The target is a DUF402 domain-containing protein from a Chloroflexota bacterium.

Target sequence: MYPIVRVQKLIPDGSVWQRYRAYRLPDVHGVARVYGPAGTRWWNPLGGWVTRTPGISLFHPGHPFVISCHGPDDDKRFYIDIVRASTVGGDLIEYLDLYLDVMIDSARSVSEKDEQHLHRLDAAEQAFVRRARDDVRARIAARDPLFDPGSEYFALPAEAKLLEAVPD

Starting nanobody (VHH), numbered sequentially rather than by an antibody scheme: QVQLVESGGGLVQAGDSLRLSCAASGRKLKVLQAGWFRQAPGKERERVASINIIEGKTDYADSVKGRFTISRDNAKRTLYLQMNTLKPEDTAVYYCAARYEGNSFYWGQGTQVTVSS

Predicted complex (target, then binder):
Amino acid sequence: MYPIVRVQKLIPDGSVWQRYRAYRLPDVHGVARVYGPAGTRWWNPLGGWVTRTPGISLFHPGHPFVISCHGPDDDKRFYIDIVRASTVGGDLIEYLDLYLDVMIDSARSVSEKDEQHLHRLDAAEQAFVRRARDDVRARIAARDPLFDPGSEYFALPAEAKLLEAVPD
Amino acid sequence: QVQLVESGGGLVQAGDSLRLSCAASGRKLKVLQAGWFRQAPGKERERVASINIIEGKTDYADSVKGRFTISRDNAKRTLYLQMNTLKPEDTAVYYCAARYEGNSFYWGQGTQVTVSS
Repeated sequence: MYPIVRVQKLIPDGSVWQRYRAYRLPDVHGVARVYGPAGTRWWNPLGGWVTRTPGISLFHPGHPFVISCHGPDDDKRFYIDIVRASTVGGDLIEYLDLYLDVMIDSARSVSEKDEQHLHRLDAAEQAFVRRARDDVRARIAARDPLFDPGSEYFALPAEAKLLEAVPD
Repeated sequence: QVQLVESGGGLVQAGDSLRLSCAASGRKLKVLQAGWFRQAPGKERERVASINIIEGKTDYADSVKGRFTISRDNAKRTLYLQMNTLKPEDTAVYYCAARYEGNSFYWGQGTQVTVSS
């Protein structure tokens, strides 16, 4: 049985922006892995939503990003948050979202979304965000396994495939 | 990028009606959730009304149920809040927010509504 963990995305004012409960998978090379089956309830200020596809998210305190791979087996996509201050505890994973996101579609095309609040970061923080974004893009171009849906980071054990979404 | 801009605020008398608009511009993304929030001086921002398009649900704060109605016009990329039977307690800055595909979330800048007794 896999432990249940709470995942909380914070924004710079310290408030919780999104949260969900999901299963902690065994780490791969020191990287924490969290599995949310389809049906996982995410909370946000608008009340939240329920996921329609399974997803695995990767967390490491040394990464300036959080990587989420989601979608059906034949259409895996990536959503990468640029972050600071990730913490990986037994019951709780938290990270500070710095507004900029990088996405990879199933054809491996890379795009970015600037959140409208990026301008609220000071100049040093904006420079950090740009450096982290550039690192992410370079790793994607170099085919880093962290961004490869076929890598062991995203391997889902057979027994985990039977899990239902954690009740809200 | 998506930008949200509220309009339609102003000064009205208790009992009046007012309709707020929230126009989206920029990248055309599929909207998944949208809503209205308000913040009165000295108070925390509160959700007033929301719509979850995928789940087909609307929700309202108890203080506005029966008086306020959220709606949208997809062709105009605009979210509305119809506010009827306004009370001085409805005085606040009103903000719209929306979540789009790809988990993108945007806030508007806000529009002031002032209801005099």

All structures and effects on binding described here come from computational prediction, and none is a laboratory measurement.

## Candidate 1: T58I/R99F

T58I/R99F replaces binder Thr58 in CDR2 and Arg99 in CDR3 with hydrophobic residues. The starting design, which serves as the reference, has no reliable placement on the target, so neither old residue has assignable contacts. If these substitutions are made, the binder is predicted to bind about equally well. Its placement remains uncertain, and the reference is unchanged.

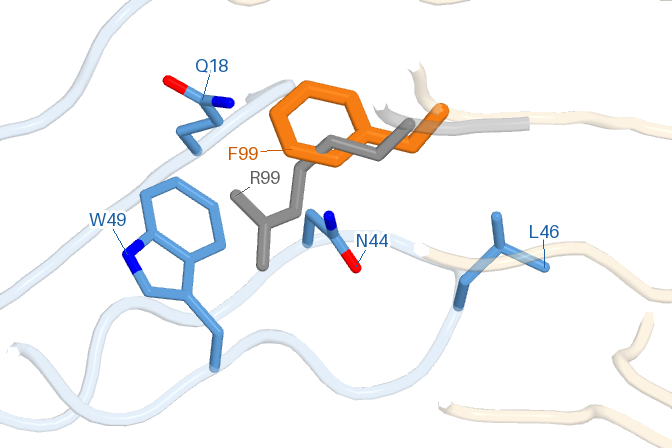
R99F, with the old side chain in gray, the new one in orange, and target Gln18, Asn44, Leu46 and Trp49 in blue. Only one of the repeated predictions is pictured each time, with dashes for its possible hydrogen bonds; some don't hold up in repeat predictions, and the text doesn't count them.

## Candidate 2: L32I

L32I moves a side-chain branch closer to the backbone in CDR1, where binder Leu32 has no assignable contacts. Put simply, the binder is predicted to stick less tightly. With neither version reliably placed, contacts cannot explain the decline, and the substitution is set aside.

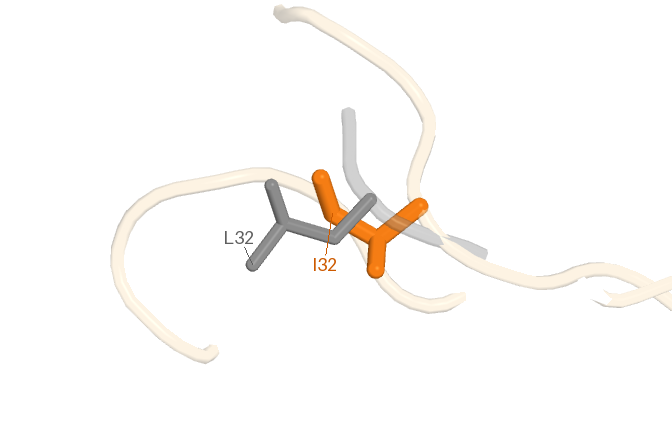
L32I, with no target residue near enough to be drawn.

## Candidate 3: Q33M/R99F

Q33M/R99F replaces polar Gln33 in CDR1 and charged Arg99 in CDR3, both without known target partners. The variant looks like a better binder in the prediction and becomes the reference.

A defined interface now appears. Binder Met33 lies against target Leu46, Gly47, Gly48 and Trp49, and binder Phe99 also meets Trp49. Nonpolar side chains plausibly suit this hydrophobic patch, where glycines allow a close approach. R99F brings no gain alongside T58I, which suggests that Met33 matters, alone or together with Phe99.

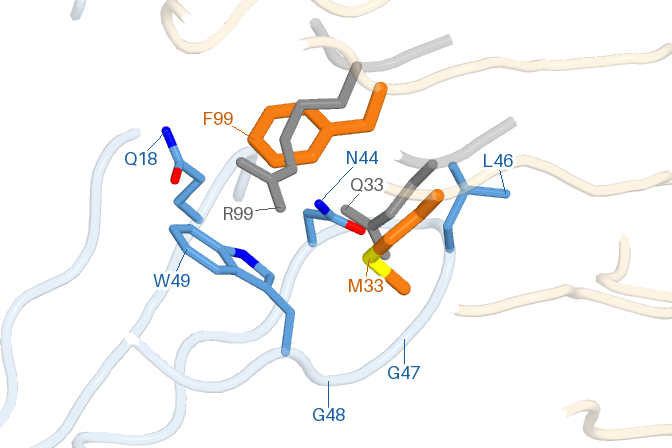
Q33M/R99F beside target Leu46, Gly47, Gly48 and Trp49.

## Candidate 4: G35Y/I54V

G35Y/I54V alters binder Gly35 in CDR1, which grazes target Leu46, and Ile54 in CDR2, which grazes target Arg52. The predicted annotation for this pair is much worse binding. The binder loses its defined placement, and the pair is discarded. A tyrosine may not fit where glycine leaves room for target Leu46, although that substitution is not tested alone.

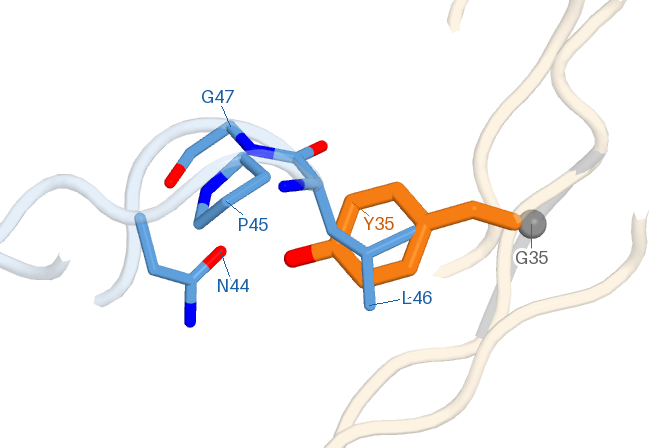
G35Y, overlaid on the earlier design's pose, near target Asn44, Pro45, Leu46 and Gly47.

## Candidate 5: K30R

K30R keeps the positive charge of binder Lys30 in CDR1, which sits near the likewise positive target Arg52. Predicted binding rises with this substitution, and it enters the reference. Arg30 still faces a like charge but now also rests against target Arg52. Flat guanidinium groups can stack, which may partly offset the repulsion in a way that lysine cannot.

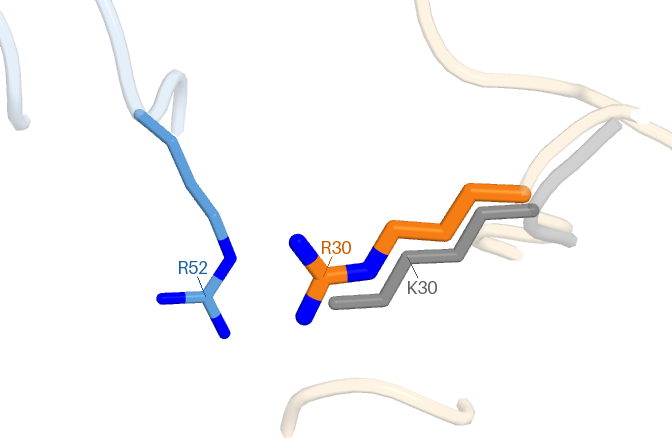
K30R beside target Arg52, with the old binder overlaid on the new pose.

## Candidate 6: N103L/Y106A

N103L/Y106A changes two binder CDR3 residues: Asn103, which contacts target Tyr79, and Tyr106, which lies against target Lys113. If both substitutions are made, the binder is expected to bind far worse. No reliable pose remains, and the reference stands. Losing the small polar amide, the aromatic ring or both could be responsible.

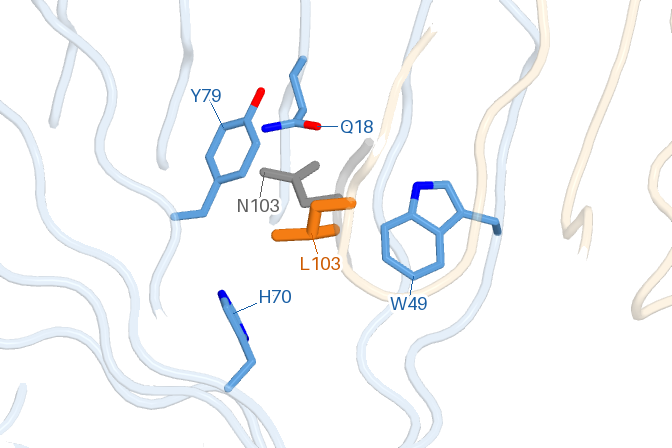
N103L, overlaid on the earlier design's pose, among target Gln18, Trp49, His70 and Tyr79.

## Candidate 7: L32I/K57T

L32I/K57T alters binder Leu32, now in contact with target Trp49, and Lys57 in CDR2, which has no consistent partner. In short, the binder is modelled to stick more tightly, and both substitutions are carried forward.

Ile32 keeps the Trp49 contact and Thr57 gains none, so the contacts do not account for the improvement. L32I alone is unfavorable in the starting design, so either Thr57 supplies the gain or the effect of Ile32 depends on the surrounding sequence.

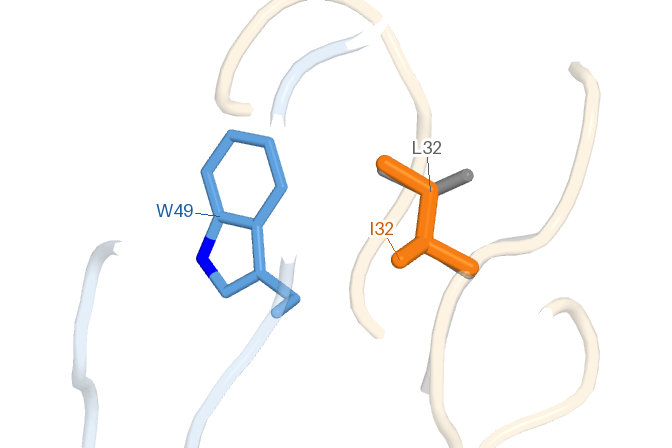
L32I beside target Trp49.

## Candidate 8: Y106E

Y106E puts an acid in place of binder Tyr106, the CDR3 residue lying against target Lys113. As modelled, the variant looks like neither a better nor a worse binder, and the reference keeps tyrosine. Glu106 maintains the contact and adds a salt bridge to Lys113. The charge pair may simply compensate for the lost ring surface and the cost of removing water from the charged groups.

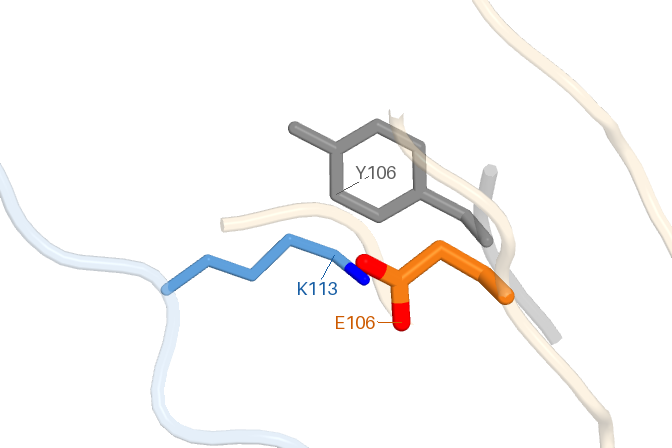
Y106E beside target Lys113.

## Candidate 9: R30W

R30W replaces binder Arg30, close to the like-charged target Arg52, with a large neutral ring. The computed annotation is that binding is about the same, so Arg30 stays. Trp30 makes no lasting target contact. Relief from repulsion may balance the loss of arginine's stacking, which suggests that this position offers only limited net attraction.

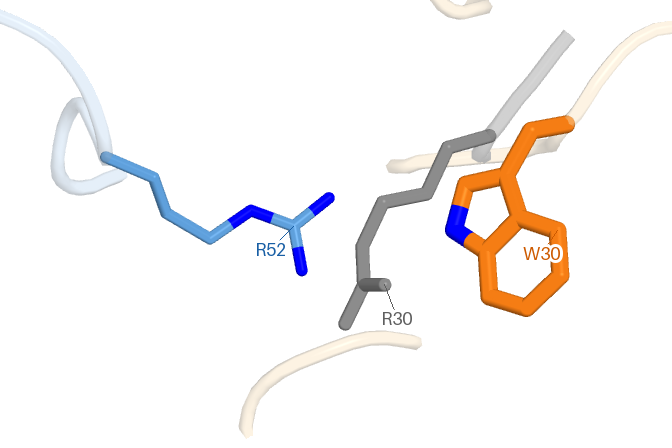
R30W near target Arg52.

## Candidate 10: K28N/S104L

K28N/S104L changes binder Lys28 in CDR1 and Ser104 in CDR3, neither of which touches the target consistently. Given this pair, predicted binding rises, and the candidate becomes the reference. Asn28 still has no partner, whereas Leu104 reaches target Met103. Added hydrophobic contact is the likelier explanation, but removal of the charge at binder position 28 may also contribute.

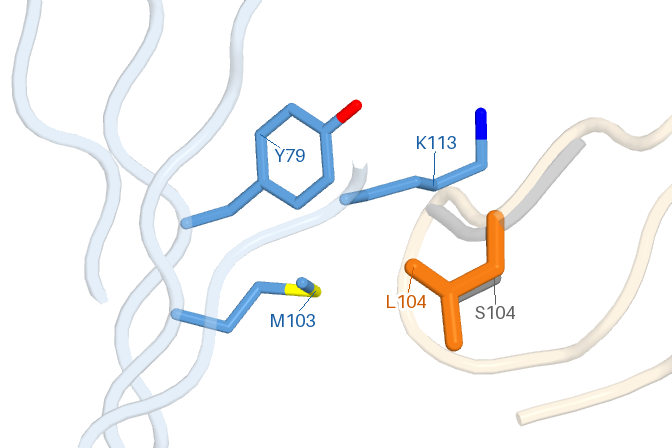
S104L among target Tyr79, Met103 and Lys113.

## Candidate 11: N103T/Y106R

N103T/Y106R returns to binder Asn103 and Tyr106, which contact target Tyr79 and Lys113, respectively. If this pair is introduced, the binder is predicted to bind much worse. It can no longer be placed reliably, and the pair is dropped. Arg106 would bring a positive charge toward Lys113, and the branched Thr103 may fit poorly in place of asparagine. The two effects cannot be separated.

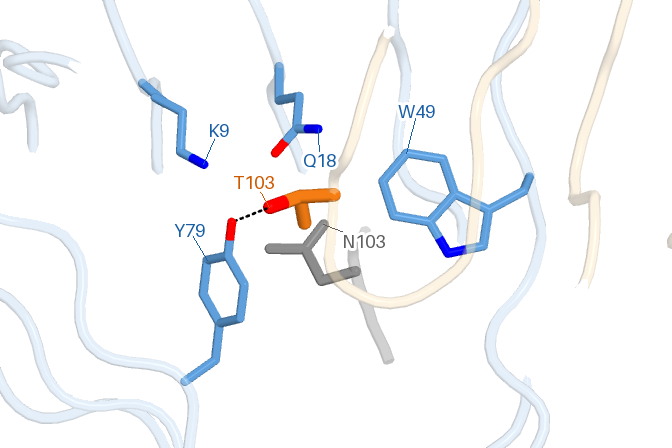
N103T among target Lys9, Gln18, Trp49 and Tyr79.

## Candidate 12: E55Q/G102R

E55Q/G102R neutralizes binder Glu55 in CDR2, which forms a salt bridge with target Arg41, and enlarges Gly102 in CDR3, which brushes target Tyr79. Put simply, the binder is expected to stick far less tightly. Its pose becomes uncertain, and neither substitution is kept. Glutamine cannot maintain the charge pair, while arginine could crowd the target or distort a loop that relies on glycine's flexibility.

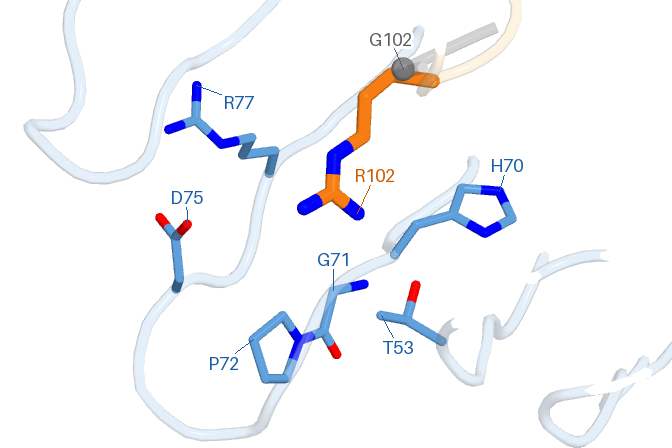
G102R, overlaid on the earlier design's pose, near target Thr53, His70, Asp75 and Arg77.

## Candidate 13: G35F/N103W

G35F/N103W places aromatic rings at binder Gly35, in light contact with target Leu46, and Asn103, which lies against target Tyr79. In the prediction, this variant looks like a far worse binder. It has no dependable pose, and the reference is retained. Crowding is plausible at either site. Both positions also feature in earlier large declines, but always with a second substitution.

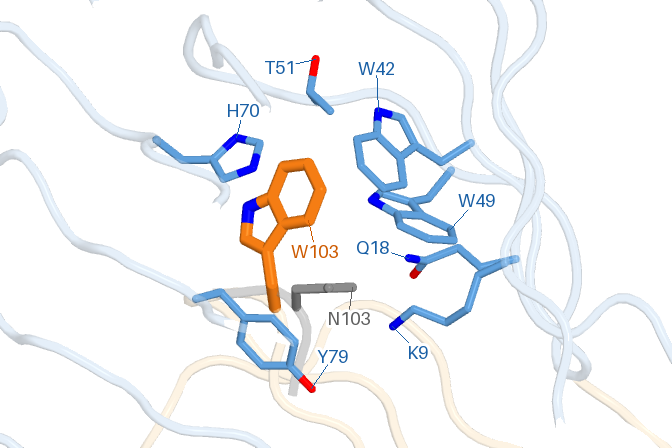
N103W, overlaid on the earlier design's pose, among target Trp42, Trp49, His70 and Tyr79.

## Candidate 14: G56N

G56N adds a small polar side chain at binder Gly56 in CDR2, which has no regular target contact. Its predicted annotation is essentially unchanged binding, and it is not adopted. Asn56 also finds no partner, consistent with a position outside the interface.

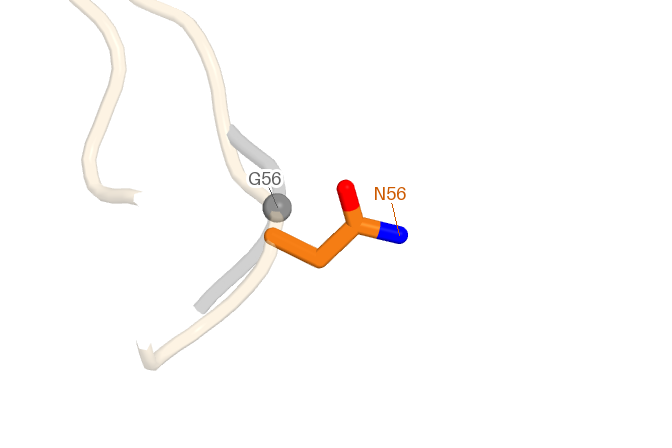
G56N, with no target residue within drawing range.

## Candidate 15: A34V/I54V

A34V/I54V enlarges binder Ala34 in CDR1, which just reaches target Leu46, and shortens Ile54 in CDR2, which now lacks a consistent partner. With these substitutions, computed binding rises, and both join the reference.

Val34 still only grazes Leu46 and Val54 gains no contact, so the contacts leave the improvement unexplained. Valine favors strand conformations and might stabilize the binder near Met33. Because I54V is tolerated here, G35Y becomes the likelier cause of the decline in candidate 4.

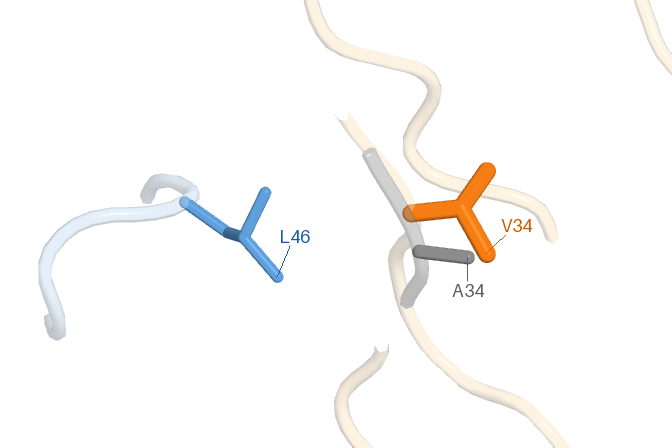
A34V near target Leu46.

## Candidate 16: R30E/F99W

R30E/F99W reverses the charge of binder Arg30, which rests against target Arg52, and enlarges Phe99, which contacts target Trp49. If these substitutions are made, the binder is predicted to bind far worse. The defined pose is lost, and the reference stands.

Glutamate might be expected to complement Arg52, and position 30 tolerates tryptophan, so an overly bulky Trp99 is the more plausible cause. Neither substitution is tested alone, however.

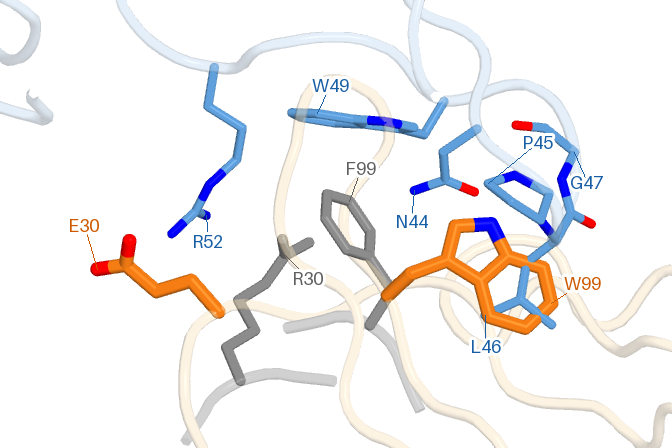
R30E/F99W, overlaid on the earlier design's pose, near target Leu46, Trp49 and Arg52.

## Final design

The best design overall is candidate 15, which carries K28N/K30R/L32I/Q33M/A34V/I54V/K57T/R99F/S104L. It is predicted to bind far better than the starting nanobody, with a confidently modelled interface.

Final sequence: QVQLVESGGGLVQAGDSLRLSCAASGRNLRVIMVGWFRQAPGKERERVASINIVEGTTDYADSVKGRFTISRDNAKRTLYLQMNTLKPEDTAVYYCAAFYEGNLFYWGQGTQVTVSS

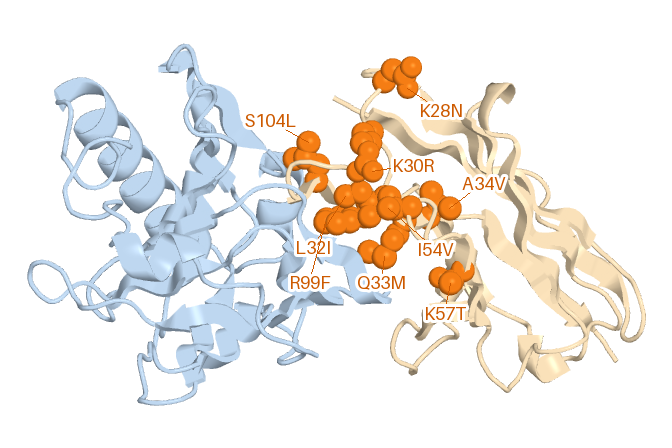
The final complex, with the target in pale blue, the binder in pale orange and side chains that differ from the start as orange spheres.

## What the predictions favor against this target

The predictions favor a hydrophobic surface around the target segment from Pro45 to Trp49. Binder Ile32, Met33 and Phe99 cover Trp49, while Met33, Phe37, Arg47, Ala97 and Phe105 surround Leu46. Binder Arg47 and Asn52 add hydrogen bonds to the backbone of target Leu46 and Gly48, respectively.

Beside this core, the modelled interface uses large nonpolar side chains. Binder Phe105 and Trp107 contact target Trp17, and Phe105 also forms a backbone hydrogen bond with target Lys113. Binder Leu104 and Tyr106 lie against that lysine in the final model, and glutamate serves about as well as tyrosine at position 106.

Two target arginines have acidic partners: Arg41 pairs with binder Glu55, and Arg52 with binder Glu101. At nearby binder position 30, arginine is favored over lysine, with tryptophan about equal to arginine.

The predictions favor keeping binder Gly35 and Gly102 small and retaining Asn103 against target Tyr79. They argue against aromatic residues at binder position 35, tryptophan at 99, alanine or arginine at 106, and loss of the charge at 55. Each of these cautions comes from paired substitutions, so the assignment to individual positions remains an inference.